Nanobody variants against an MBL fold metallo-hydrolase

Target, an MBL fold metallo-hydrolase: MALPNGVYDLPIDVSLGDREMTLTPTAVETPRGLLLLDVGMPDGIDDLAGVLDGEGLDLDDTWAVVLTHQDIDHAGCLAAVVERTDAVVFAHEADAPYIEGEKELLKSSEERPMAIDPTSIDVRLTGGEAFATDAGPMEIIHTPGHTPGHVSCYFPEEELLITADALNAPEGELVGPREGATPEMETAWESVETIATHDIDHAVCFHGGYVEDGTERIEALLADR

Starting nanobody, numbered sequentially along the chain: EVQLVESGGGLVQPGRSLTLSCAASGFNIRYFSMTWYRQAPGKQRELVAFISGSFTIYADSVKGRFTISRDNAKNSIYLQMNSLRPEDTALYYCAASDRIARLGPGELTYWGQGTQVTVSS

All structures and outcomes here were predicted by a structural model and have not been verified by measurement.

The mutant carrying p.Arg30Gln, p.Tyr31Leu and p.Ala101Tyr came out behind its parent, the starting nanobody, in the prediction. In CDR1, Arg30 had formed a salt bridge with target Asp47 and a hydrogen bond to the backbone of target Asp43, while Tyr31 lay against target Val14. Ala101 in CDR3 had touched target Asp71 and Lys107. The mutant could not be placed reliably, so lost charge pairing and crowding were only possible causes.

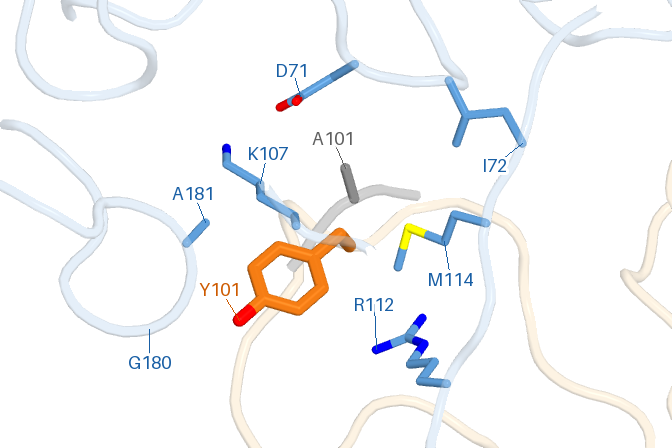
Binder p.Ala101Tyr with target Asp71, Ile72 and Lys107, showing the old side chain in gray, the new in orange and target residues in blue. Each close-up shows one of several predicted models, with close polar atoms joined by dashes; the text goes by what most predictions agree on, which may be fewer bonds.

Combining p.Phe50Arg, p.Arg99Lys and p.Leu103Ile put the design behind the parent. Phe50 in CDR2 had covered target Pro113, Met114 and Ala115. In CDR3, Arg99 had rested on target Met41, Pro42 and Ile72, and Leu103 on target Lys107 and Pro183. No dependable complex emerged, though a charge may have suited Phe50's nonpolar patch poorly.

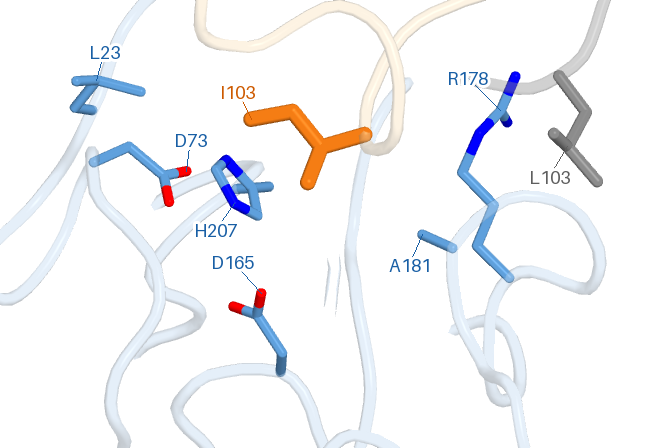
Binder p.Leu103Ile with target Arg178, Ala181 and His207, the parent overlaid on the new pose.

On its own, p.Ile100Arg came out behind in the prediction. Ile100 in CDR3 had nestled among target Leu16, Met21, Met41 and Asp73, with its backbone hydrogen-bonded to target Arg112. The mutant's placement was uncertain, but this largely hydrophobic site probably could not accommodate a long, charged side chain.

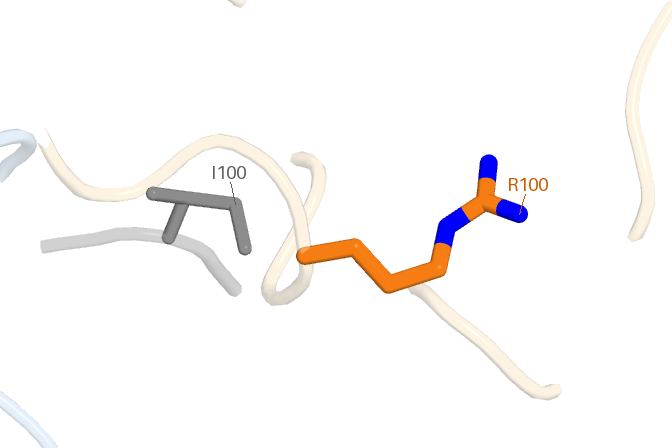
Binder p.Ile100Arg, with the parent overlaid on the new pose and no target residue near enough to draw.

The prediction placed p.Ser54Tyr, p.Leu108Gln and p.Tyr110Met, made together, behind the parent. Ser54 in CDR2 had grazed target Asp43. In CDR3, Leu108 had leaned on target Arg19, and Tyr110 had brushed target Leu16 and Gly17. With no trustworthy model of the new complex, these modest contacts did not explain the decline.

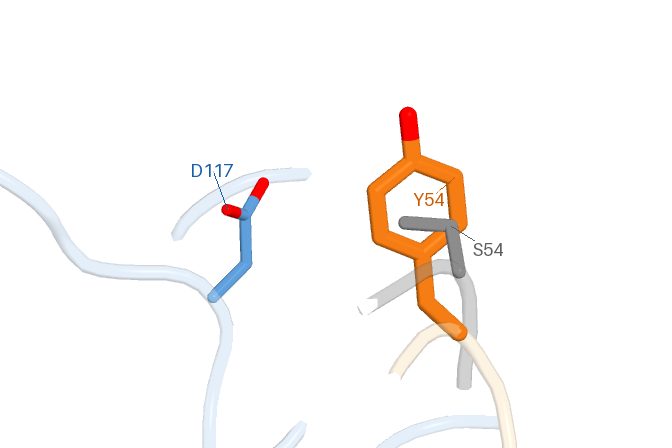
Binder p.Ser54Tyr with target Asp117.

A mutant with p.Arg30Ala, p.Leu103Tyr and p.Leu108Val trailed the parent. Alanine could not keep Arg30's salt bridge to target Asp47, and the other substitutions reshaped side chains that had touched target Lys107, Pro183 and Arg19. The binding geometry was unresolved, and any of the three could have been responsible.

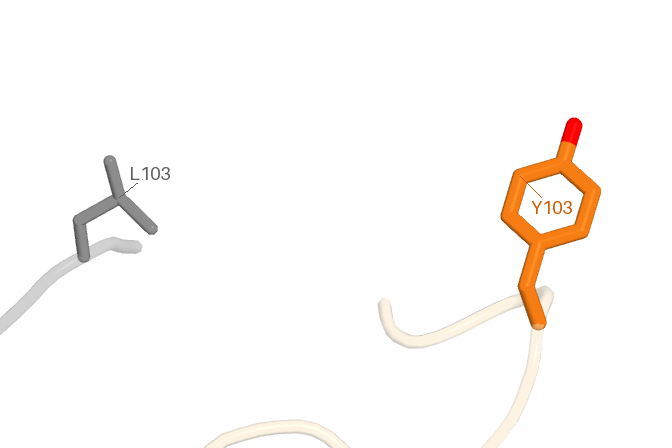
Binder p.Leu103Tyr, with the parent superimposed on the new pose and no target residue within drawing range.

The CDR2 pair p.Ser52Trp and p.Ile57Phe came out behind. Both original residues had lightly touched target Ala115, and Ser52 also target Pro42. Two aromatic rings may have been too bulky here, although there was no reliable structure to show it.

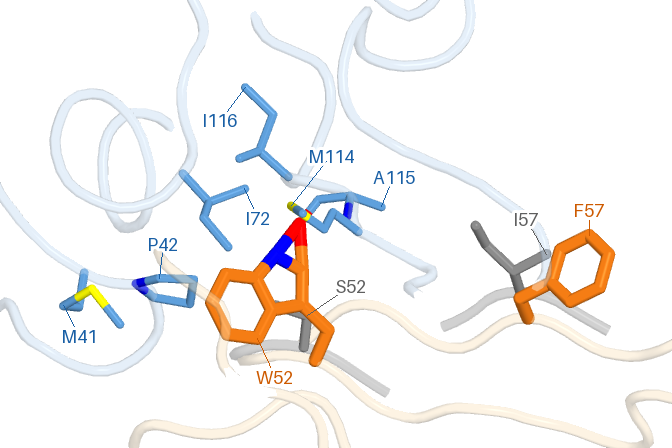
Binder p.Ser52Trp and p.Ile57Phe with target Pro42, Ile72, Met114 and Ala115.

With p.Ala101Pro alone, the design came out ahead in the prediction and became the parent. Where alanine had touched target Asp71 and Lys107, proline fitted against target Asp71, Ile72 and Asp73. Framework Tyr37 gained a hydrogen bond to the backbone of target Glu111, and binder Arg102 no longer sat near the like charge of target Arg178. The compact ring plausibly filled the site while stiffening CDR3 in a suitable shape.

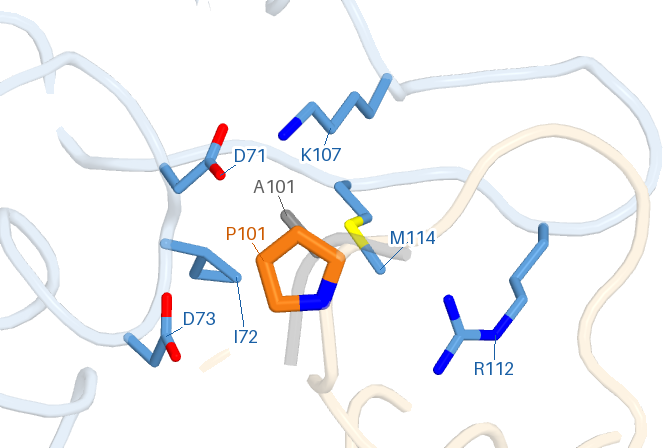
Binder p.Ala101Pro with target Asp71, Ile72, Asp73 and Lys107.

Adding p.Gly53Lys, p.Phe55Trp and p.Ser97Leu left the design far behind this new parent. In CDR2, Phe55 had lain along target Ala115 to Pro118, and Gly53 had skimmed target Pro42 and Asp43. Ser97 in CDR3 had just reached target Arg112. Every substitution added bulk, suggesting crowding, but the model found no convincing arrangement.

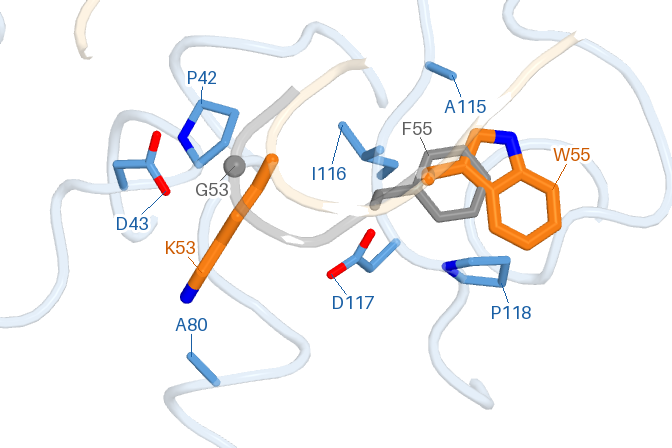
Binder p.Phe55Trp and p.Gly53Lys with target Pro42, Asp43 and Ala115 to Pro118.

Together, p.Tyr31Ile, p.Ser52Leu and p.Ile57Leu fell far behind in the prediction. Tyr31 had contacted target Val14, Ser52 had been at the edge of target Pro42, Ile72 and Ala115, and Ile57 had grazed that same alanine. Losing the aromatic ring may have mattered, but the complex was too uncertain to assign a cause.

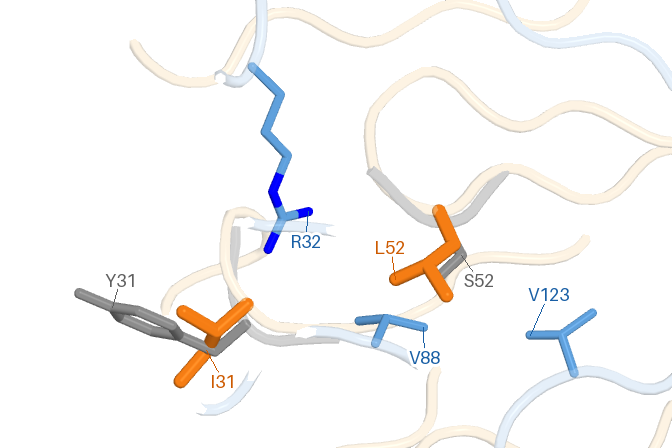
Binder p.Ser52Leu and p.Tyr31Ile with target Arg32, Val88 and Val123, the parent overlaid on the new pose.

The single substitution p.Leu108Arg came out about level with the parent and was not kept. It exchanged packing against target Arg19 for packing and a salt bridge with target Asp18. Binder Leu103 picked up target Thr182, while framework Leu47 lost target Pro113. These changes may have cancelled out, and a salt bridge often adds little where water competes for the charges.

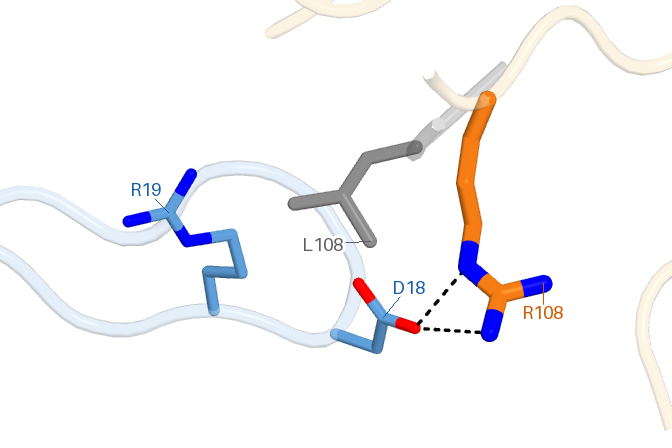
Binder p.Leu108Arg with target Asp18 and Arg19.

Pairing p.Ser97Pro with p.Arg102Tyr in CDR3 moved the design far ahead in the prediction, and both were carried forward. Ser97 had scarcely met target Arg112, whereas Pro97 sat against target Pro113. Arg102 had pressed against target Arg112 despite their shared positive charge. Tyr102 instead lay against target Asn168, Arg178 and His207, with a hydrogen bond from its backbone to that arginine. Binder Tyr31, Ser33 and Leu47 gained contacts with target Leu16, Pro113 and Glu110, respectively. Relief of repulsion, aromatic packing and a stiffer loop could all have contributed, and neither substitution was tested alone.

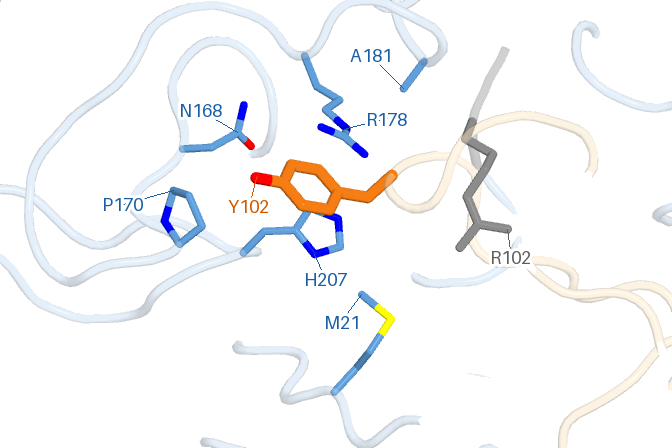
Binder p.Arg102Tyr with target Asn168, Arg178 and His207, the parent superimposed on the new pose.

The mutant with p.Phe27Asp and p.Pro101Val came out far behind the updated parent. Phe27 in CDR1 had brushed target Leu16 and Gly17, and Pro101 by then rested on target Asp71, Lys107 and Met114. No reliable placement was found. The decline fitted the earlier benefit of proline, but aspartate at position 27 could also have disturbed CDR1.

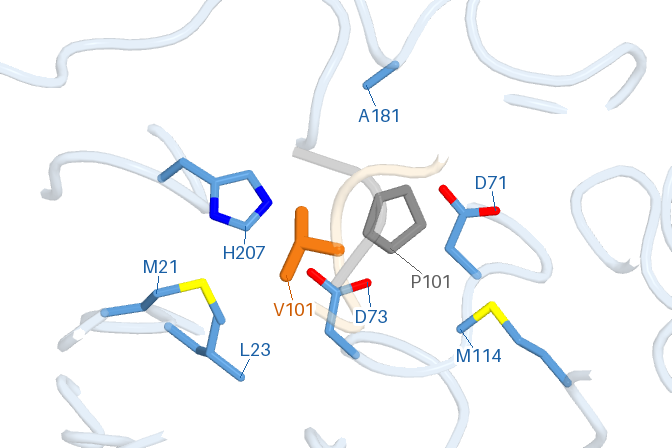
Binder p.Pro101Val with target Asp71, Asp73 and Met114.

By itself, p.Tyr110Leu landed far behind in the prediction. In this parent, Tyr110 packed against target Asp18 and hydrogen-bonded to the backbones of target Leu16 and Asp18. Leucine kept no consistent contact, and binder Tyr31 also lost touch with target Leu16. Tyrosine's reach and hydroxyl group probably helped hold this target loop.

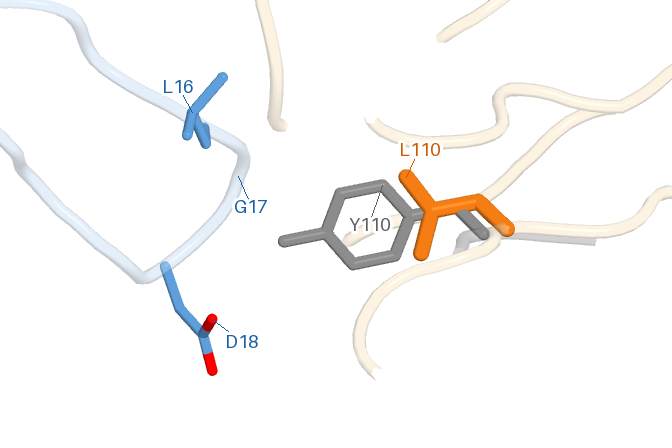
Binder p.Tyr110Leu with target Leu16, Gly17 and Asp18.

The combination of p.Ser52Ile, p.Ile57Lys and p.Arg99Leu came out ahead and was kept. Ile52 traded serine's hydrogen bond to the backbone of target Ala115 for packing against target Pro42, Ile72 and Met114. Leu99 shared that nonpolar patch, as Arg99 had, but without a charge and without reaching target Met41, which binder Tyr31 now touched. Lys57 replaced a marginal contact with a salt bridge to target Glu104. Binder Phe50, Phe55 and Pro97 lost contacts with target Met114, Pro118 and Pro113, respectively. Better matched chemistry presumably outweighed those losses, though no single substitution could be credited. Leucine at position 52 had fared badly alongside different substitutions, so a preference for isoleucine was not established.

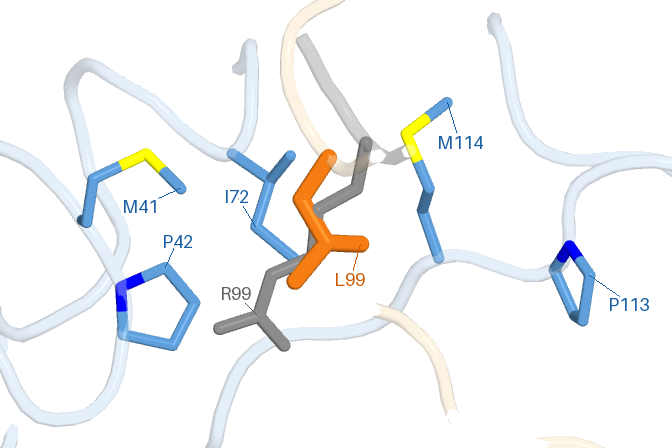
Binder p.Arg99Leu with target Met41, Pro42, Ile72 and Met114.

The best design overall carried p.Ser52Ile, p.Ile57Lys, p.Ser97Pro, p.Arg99Leu, p.Ala101Pro and p.Arg102Tyr. It came out far ahead of the starting nanobody in the prediction, with a confidently modelled interface.

Its sequence: EVQLVESGGGLVQPGRSLTLSCAASGFNIRYFSMTWYRQAPGKQRELVAFIIGSFTKYADSVKGRFTISRDNAKNSIYLQMNSLRPEDTALYYCAAPDLIPYLGPGELTYWGQGTQVTVSS

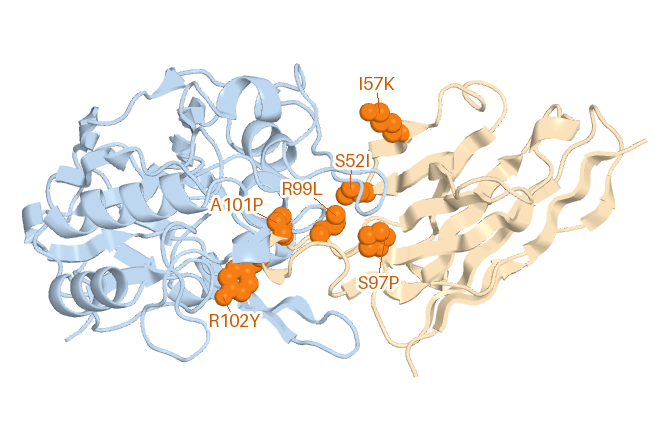
The whole final complex, with the target in pale blue, the binder in pale orange and side chains that differ from the start as orange spheres.

Against this target, the predictions favored a largely nonpolar centre: binder Ile52 and Leu99 on target Pro42, Ile72 and Met114, binder Ile100 on target Met21 and Met41, prolines at CDR3 positions 97 and 101, and an uncharged aromatic at 102 beside target Arg178 and His207. Binder Tyr31, Phe32 and Tyr110 held the loop around target Leu16, while binder Phe50 and Phe55 covered target Ala115. Complementary charges completed the interface, with binder Arg30, Lys57, Arg70, Asp98 and Glu107 pairing with target Asp47, Glu104, Asp43, Arg112 and Arg178, respectively.

Single substitutions gave the clearest guidance. The predictions favored proline over alanine at binder position 101, isoleucine over arginine at 100 and a hydrogen-bonding tyrosine over leucine at 110, while 108 tolerated leucine or arginine. More tentatively, since the evidence came from combined substitutions, they favored avoiding a positive charge at 102, larger aromatics in CDR2, and the loss of binder Arg30 or Tyr31.